Tuning a minibinder against a glyoxalase-like domain-containing protein

The target is a glyoxalase-like domain-containing protein.

Target sequence: MDWALSVNAITFDCHNSGELARFWGAALDYKVTAEENKAIETPSDAHSSRLMFLKVPEDKTVKNRVHLDLRPSDTSRYAEVDSLIGLGAQKVADFNEHSWTWTVLSDPEGNEFCVEQPIDPLMA

Starting binder sequence: GKLIKEIKLKEENGKKYVFLFLDYFDGNKKLFFLAAKFEQKENGKYKMIDMEVYYKKSKEETLKKYLRLLEIFKSLSKIELTLEELKEILKNIN

Backbone model:
Amino acid sequence: MDWALSVNAITFDCHNSGELARFWGAALDYKVTAEENKAIETPSDAHSSRLMFLKVPEDKTVKNRVHLDLRPSDTSRYAEVDSLIGLGAQKVADFNEHSWTWTVLSDPEGNEFCVEQPIDPLMA
Amino acid sequence: GKLIKEIKLKEENGKKYVFLFLDYFDGNKKLFFLAAKFEQKENGKYKMIDMEVYYKKSKEETLKKYLRLLEIFKSLSKIELTLEELKEILKNIN
Repeated sequence: MDWALSVNAITFDCHNSGELARFWGAALDYKVTAEENKAIETPSDAHSSRLMFLKVPEDKTVKNRVHLDLRPSDTSRYAEVDSLIGLGAQKVADFNEHSWTWTVLSDPEGNEFCVEQPIDPLMA
Repeated sequence: GKLIKEIKLKEENGKKYVFLFLDYFDGNKKLFFLAAKFEQKENGKYKMIDMEVYYKKSKEETLKKYLRLLEIFKSLSKIELTLEELKEILKNIN
């Protein structure tokens, strides 16, 4: 590997690092290590980046310009969206473009993210 | 293995939807699923607008079952059905 840098974590600035980390830990089945103003989430698989949640005083005022795109592994997008809503996410909209479908949601602090259709291994 | 079958009705933004779910397990391990979203048309019948499927590499017998169920869902995607017809079809899937 010739790269000097790698993605160590995807970091969320947030108001309540513990609560937001609890949401994402449940959503992704990540192991959560939380402190008063910081939480770190470690993926169960070796290929995913960690998440970090850092408490900051600033409010979110505009739509995020970076968001996570998530793919279900062994469930439908429909079932995952229902599960995420039960954890505290809000559904924003469903989209279907050129045979790709996805749902936009926001997390409990309003950060937008997508859940995409699963990829059938027989069709990949 | 055990096939779990589920139908859910939802209403969003004034539109009615039916979801069909098929989940196939070997013990606690899910080997495949098929799911379909149907939207109610003005005539009161439902048309499939989306289908999501997944097959985890398994025995030939399991693959055959998955492919048979996939063909059933593909056939459903070609027609409009009443809620009662959708319920009856799901009941009879094995």

All structures and binding effects described here are computed predictions, and none has been measured.

What happens with S75N, a swap at a serine in the binder's first helix that has no lasting contact with the target? Predicted affinity is about the same, so the starting design remains the parent, the best design so far. The asparagine makes no lasting contact either, which probably explains the result.

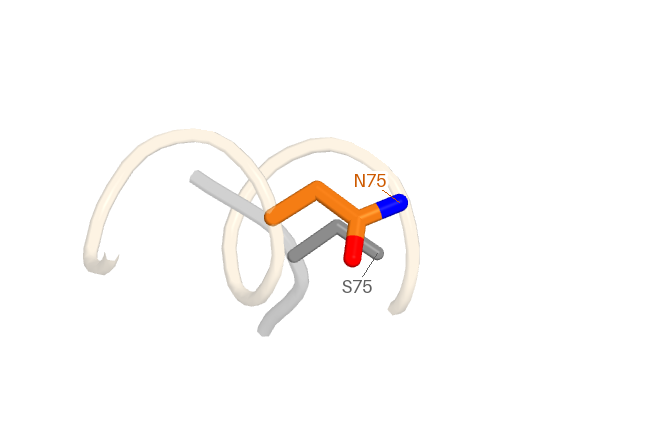
S75N has no target residue near enough to draw; close-ups show the old side chain in gray, the new one in orange and target residues in blue. Throughout, dashed lines are the polar contacts of just the one model drawn; only those that persist from model to model count as bonds in the text.

Binder Glu12, on strand 1, forms a salt bridge with target Lys91 and lies near the like-charged target Asp94. What does E12D do? Predicted binding hardly moves, and the parent stays. Aspartate keeps both relationships, so the shorter reach seems to matter little.

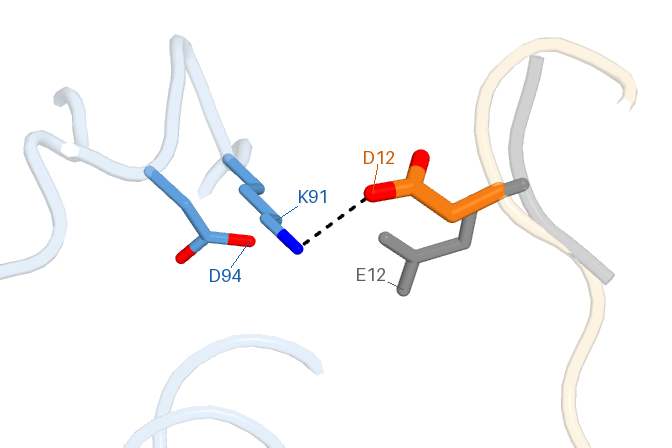
E12D beside target Lys91 and Asp94.

On the same strand, binder Lys10 forms a salt bridge with target Asp82. How does K10R fare? The swap is computed to be neutral and is not kept. Arginine makes the same bridge, suggesting that either positive side chain serves.

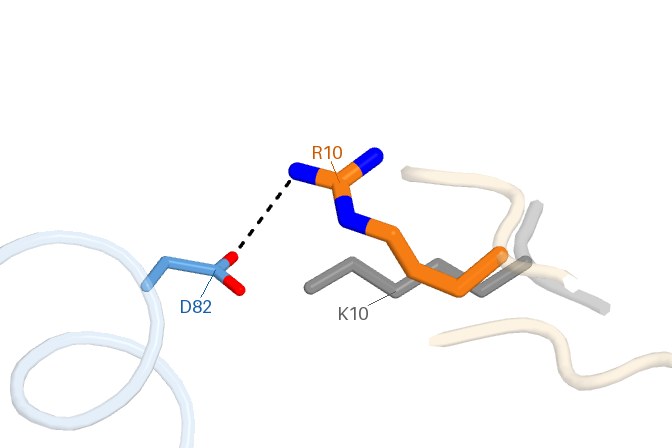
K10R beside target Asp82.

What about K10M/E52R/L63Y? Binder Lys10 pairs with target Asp82, and Leu63, in the binder's first helix, grazes target Leu122. Glu52, on binder strand 4, forms a salt bridge with target Arg77, hydrogen-bonds to its backbone and lies against target Tyr78, Gln117 and Pro118. Predicted affinity decreases sharply, and the parent stays. The variant cannot be placed reliably on the target. A positive charge facing Arg77 is a plausible cause, but this round cannot separate the swaps.

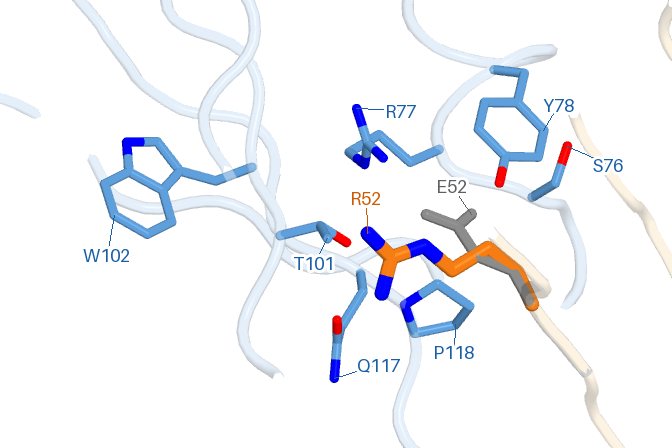
E52R, overlaid on the parent's pose, near target Arg77, Tyr78, Gln117 and Pro118.

Binder Phe19, on strand 2, rests against target Tyr78. On binder strand 4, Asp50 pairs with target Arg77 and hydrogen-bonds to Tyr78, while Tyr54 touches target Asp74. What follows from F19W/D50M/Y54N? The variant is expected to be a much weaker binder and is dropped. Its position on the target is uncertain. Methionine cannot replace the aspartate's polar bonds, though either of the other swaps may contribute.

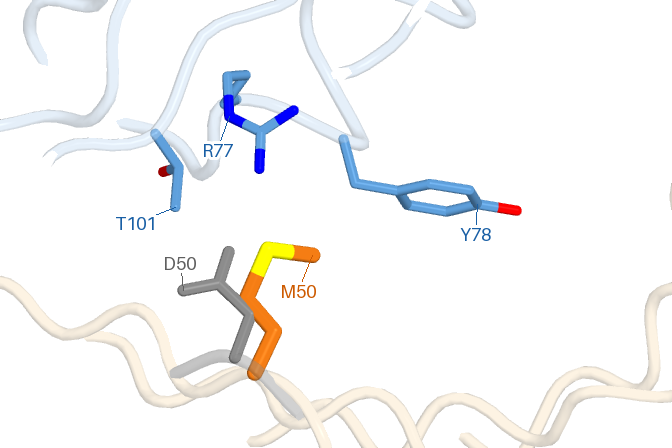
D50M with target Arg77, Tyr78 and Thr101.

How does F33Q turn out, given that binder Phe33, on strand 3, covers target Asp74, Thr75, Ser76 and Pro118? Predicted binding is weaker, so phenylalanine stays. No dependable arrangement of the complex emerges. A flexible, polar glutamine is probably a poor substitute for a broad ring lying against these loops.

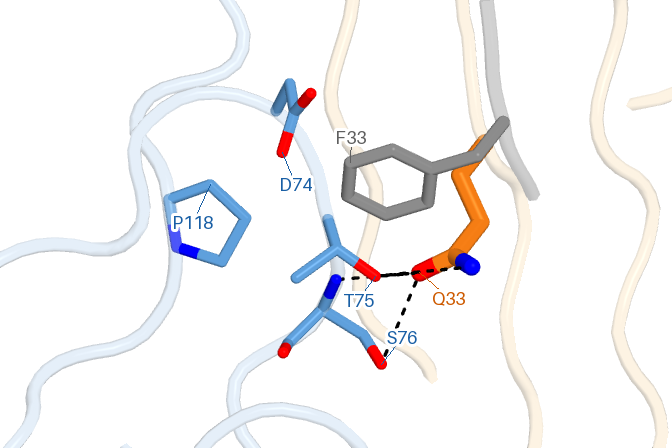
F33Q with target Asp74, Thr75, Ser76 and Pro118.

Further along strand 3, binder Ala35 touches target Tyr78. What comes of A35H? Predicted affinity increases, and this design becomes the parent. Histidine still touches Tyr78 and now reaches target Ser76, making a hydrogen bond, although binder Tyr54 loses contact with target Asp74. The ring likely fills space that alanine left open while giving the serine a polar partner.

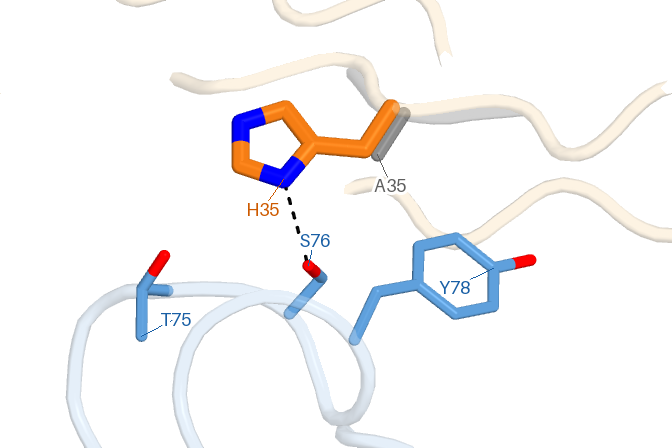
A35H with target Thr75, Ser76 and Tyr78.

What does K8N/H35Y/D50Y do? Binder Lys8, on strand 1, only brushes target Asp82, while binder His35 contacts target Ser76 and Tyr78, and binder Asp50 bonds to target Arg77 and Tyr78. The combination is computed to be highly unfavorable and is discarded. Its contacts cannot be read with confidence. The tyrosines may crowd target Tyr78, and the charge that paired with Arg77 is gone, but no swap can be singled out.

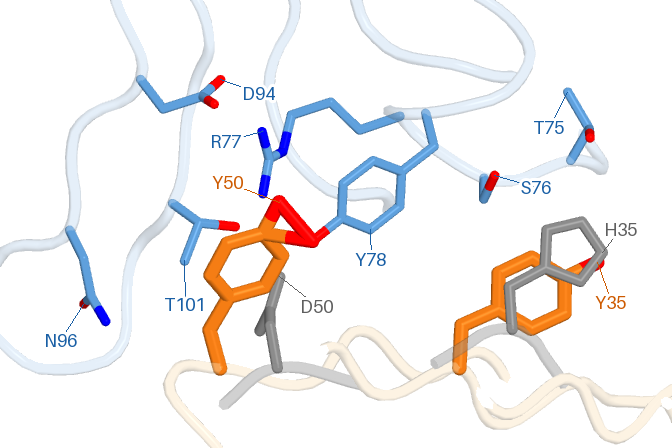
D50Y and H35Y near target Ser76, Arg77, Tyr78 and Thr101.

In the current parent, binder Tyr54 leans on target Pro121. What is the effect of Y54K? It is predicted to boost binding and joins A35H in the parent. Lysine keeps the proline contact and adds a hydrogen bond to the backbone of target Ser73, while binder Phe21 gains contact with target Tyr78. Lysine probably suits the site because its carbon chain can lie along the proline while its amine reaches a backbone oxygen.

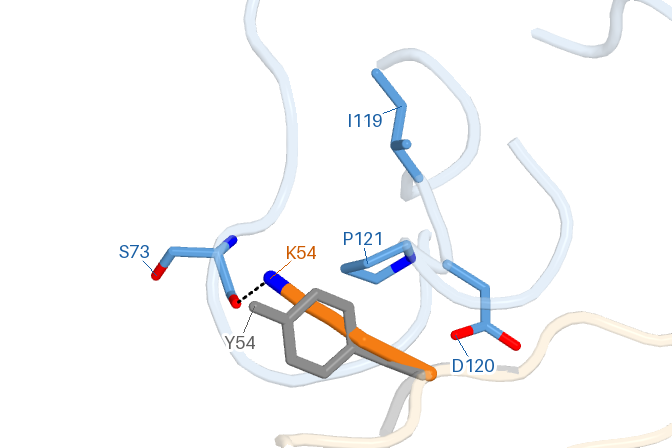
Y54K with target Ser73, Ile119, Asp120 and Pro121.

Binder Phe19 meets target Tyr78, binder Lys54 meets target Ser73 and Pro121, and binder Leu63 grazes target Leu122. Where does F19D/K54R/L63F lead? Predicted binding is far weaker, and the parent stands. Asp19 scarcely reaches Tyr78, Arg54 keeps the Ser73 bond without the proline contact, and Phe63 has no lasting partner. Binder Lys37 also loses its bridge to target Asp94, and binder Tyr55 its hold on target Asp120 and Leu122. Losing the ring at position 19 may matter, but the changes are too widespread to assign a cause.

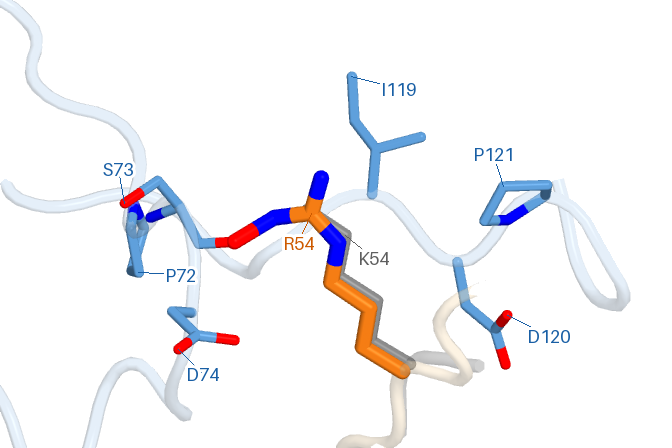
K54R near target Ser73, Asp74, Asp120 and Pro121.

What if E52D shortens binder Glu52, which engages both the charge and the backbone of target Arg77? Predicted affinity decreases, so glutamate stays. Aspartate retains the backbone hydrogen bond and nearby packing but loses the salt bridge. Elsewhere, binder Asp50 gains a backbone bond to target Tyr78, while binder Lys8, Phe21 and Lys30 lose contacts. The acid apparently needs glutamate's length to pair with Arg77.

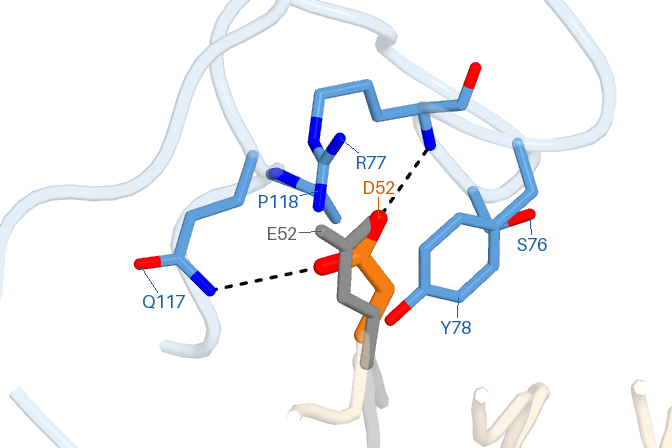
E52D with target Ser76, Arg77, Tyr78, Gln117 and Pro118.

And what does E52R do alone, at that same binder glutamate facing target Arg77? It is predicted to diminish binding greatly and is rejected. The model finds no reliable way to seat the binder, probably because a bulky positive group now repels Arg77. This swap could by itself account for the result of K10M/E52R/L63Y.

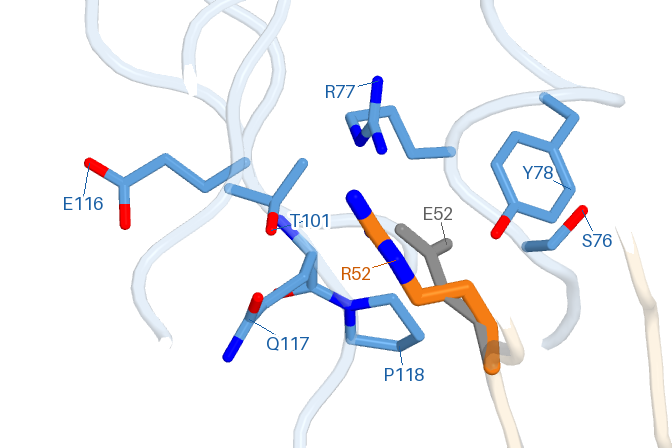
E52R, overlaid on the parent's pose, near target Arg77, Tyr78, Glu116 and Gln117.

Binder Val53, on strand 4, sits against target Asp120. How does V53Y compare? Predicted affinity is essentially unchanged, and the parent stays. Tyrosine adds contact with target Met123 and binder Lys54 reaches Asp120, but binder Phe21 and Lys30 lose packing against target Tyr78 and Asp74, respectively. The gains and losses may cancel.

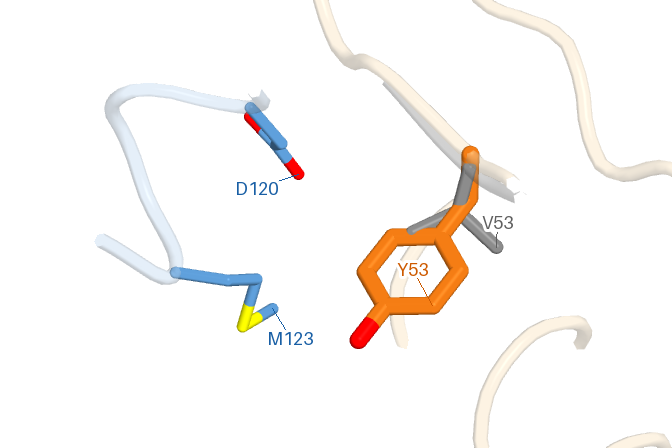
V53Y beside target Asp120 and Met123.

Binder Lys37, on strand 3, touches target Tyr78 and bridges to target Asp94, close to the like-charged target Lys91. What does K37M bring? The swap is computed to make little difference and is set aside. Methionine keeps only the Tyr78 contact, so removing an attraction and a repulsion together may balance out.

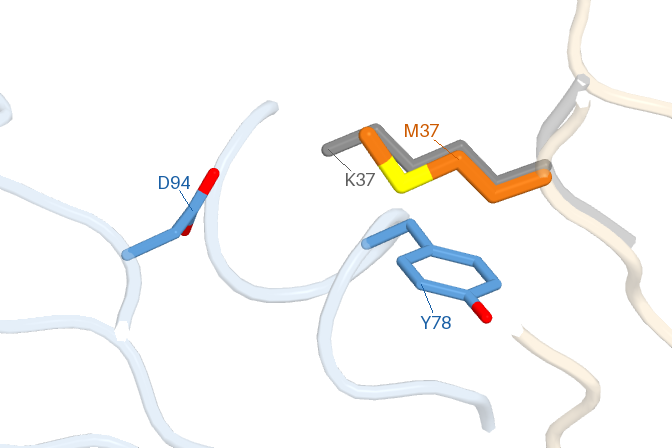
K37M beside target Tyr78 and Asp94.

How about F21L/H35T/E52L? Binder Phe21, on strand 2, lies against target Tyr78 and Ala79, binder His35 bonds to target Ser76, and binder Glu52 pairs with target Arg77. Predicted affinity decreases steeply, and the parent is retained. No trustworthy placement is found. Losing the glutamate fits the earlier rounds as a cause, although removing the rings around Tyr78 could add to it.

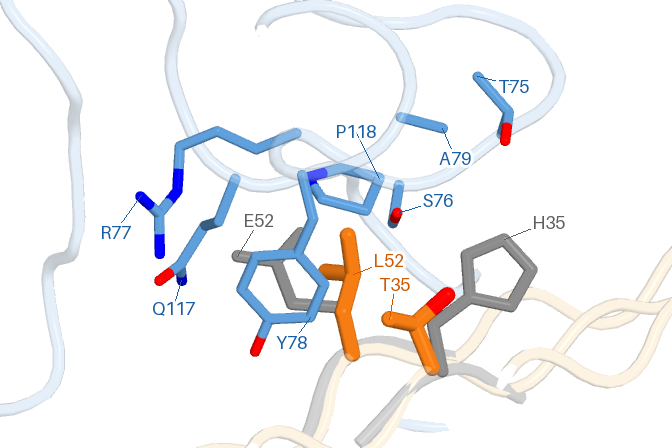
E52L and H35T, overlaid on the parent's pose, near target Ser76, Arg77 and Tyr78.

In this parent, binder Lys8 forms a salt bridge with target Asp82. What happens with K8R? Predicted binding stays about level, so lysine remains. Arginine preserves the bridge, which likely explains the tolerance, and binder Lys54 picks up contact with target Asp120.

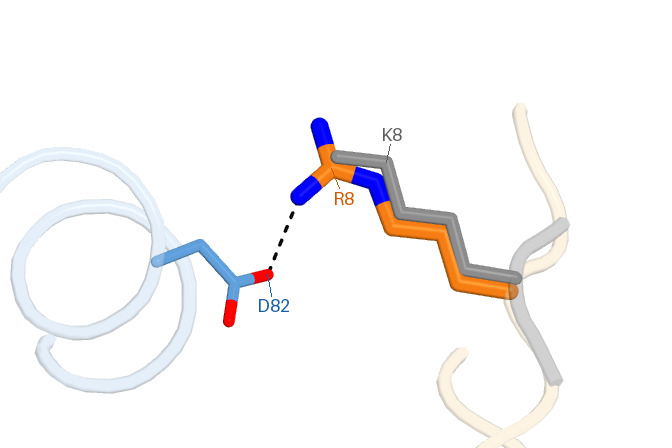
K8R beside target Asp82.

What does V53A do to binder Val53, the neighbor of target Asp120? The variant is expected to bind about as well as the parent and is not adopted. Alanine only skims target Asp120 and Met123, while binder Lys54 gains contact with Asp120 and binder Phe21 loses target Tyr78. With small and large replacements both tolerated, side-chain size at position 53 seems unimportant.

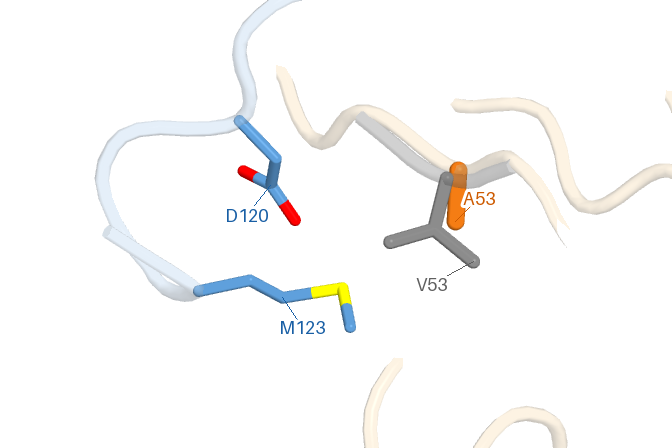
V53A beside target Asp120 and Met123.

Binder Phe21 touches target Tyr78 and Ala79, binder Lys37 engages target Tyr78 and Asp94, and binder Val53 meets target Asp120. What results from F21Y/K37Q/V53Y? Predicted binding is stronger, and all three swaps enter the parent. Tyr21 lightly brushes target Ser76, Tyr78 and Asp82, Gln37 keeps the Tyr78 contact without the charge interactions, and Tyr53 reaches target Asp120 and Met123. Binder Asp50 gains a backbone bond to Tyr78 and binder Lys54 touches Asp120, while binder Lys30 loses packing against target Asp74. V53Y alone is neutral, so the gain presumably involves the other swaps or the combination, but the contacts do not clearly explain it.

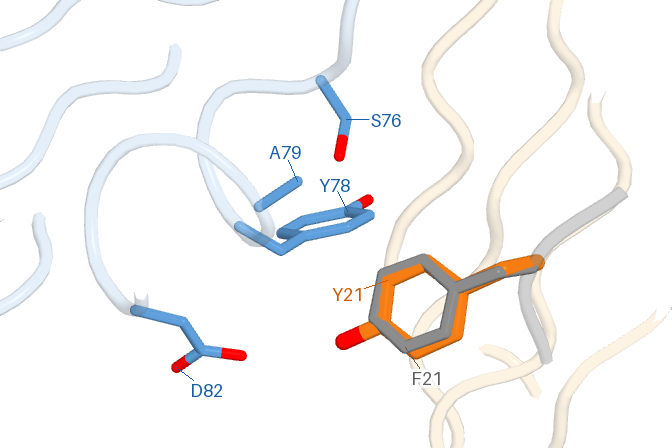
F21Y with target Ser76, Tyr78, Ala79 and Asp82.

What is the effect of K10N, at the binder lysine that bridges to target Asp82? It is computed to be strongly unfavorable, and lysine stays. The shorter, neutral asparagine has no lasting contact with the target. Since arginine is tolerated here, the position appears to need a long, positively charged side chain.

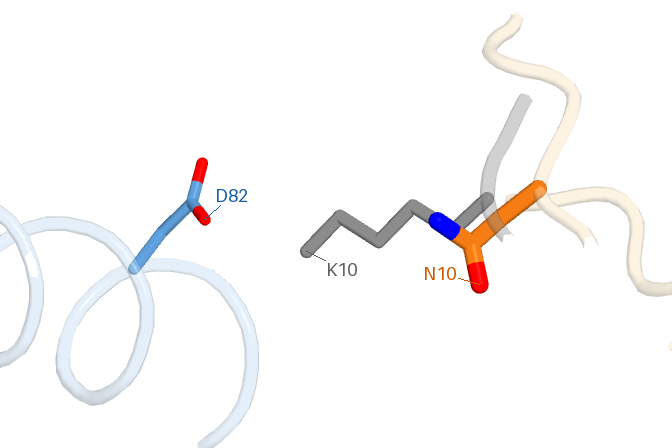
K10N beside target Asp82.

The best design overall carries F21Y/A35H/K37Q/V53Y/Y54K. It is expected to be a much stronger binder than the starting design, and its interface is modelled with confidence.

Final binder sequence: GKLIKEIKLKEENGKKYVFLYLDYFDGNKKLFFLHAQFEQKENGKYKMIDMEYKYKKSKEETLKKYLRLLEIFKSLSKIELTLEELKEILKNIN

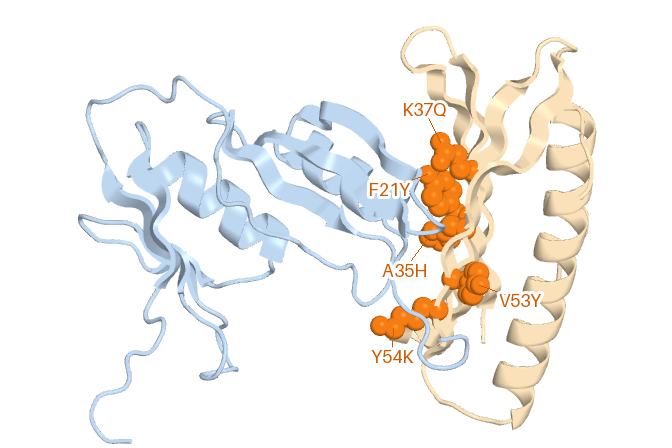
The whole final complex, with the target in pale blue, the binder in pale orange and side chains that differ from the start as orange spheres.

The predictions favor a binder that surrounds target Tyr78 and matches the charges nearby. Single swaps support glutamate at binder position 52 for target Arg77, lysine or arginine at 10 for target Asp82, phenylalanine at 33 against the target's loops, histidine at 35 for target Ser76, and lysine at 54 for the backbone of target Ser73. Binder Phe19 and Asp50 also contact Tyr78 and look worth keeping, though they are changed only alongside other residues. Likewise, binder Tyr21, Gln37 and Tyr53 are favored only as a set. The modelled interface also includes untested contacts, from binder Lys30 and Lys56 to target Asp74, and from binder Tyr55, Tyr66 and Leu70 to the target loop spanning Asp120 to Met123.

Binder positions 8 and 12 tolerate swaps that keep their charge, and 37, 53 and 75 also allow some freedom. The predictions argue against shortening the acid at 52 or reversing its charge, putting a short neutral residue at 10, or trading the ring at 33 for a flexible polar side chain.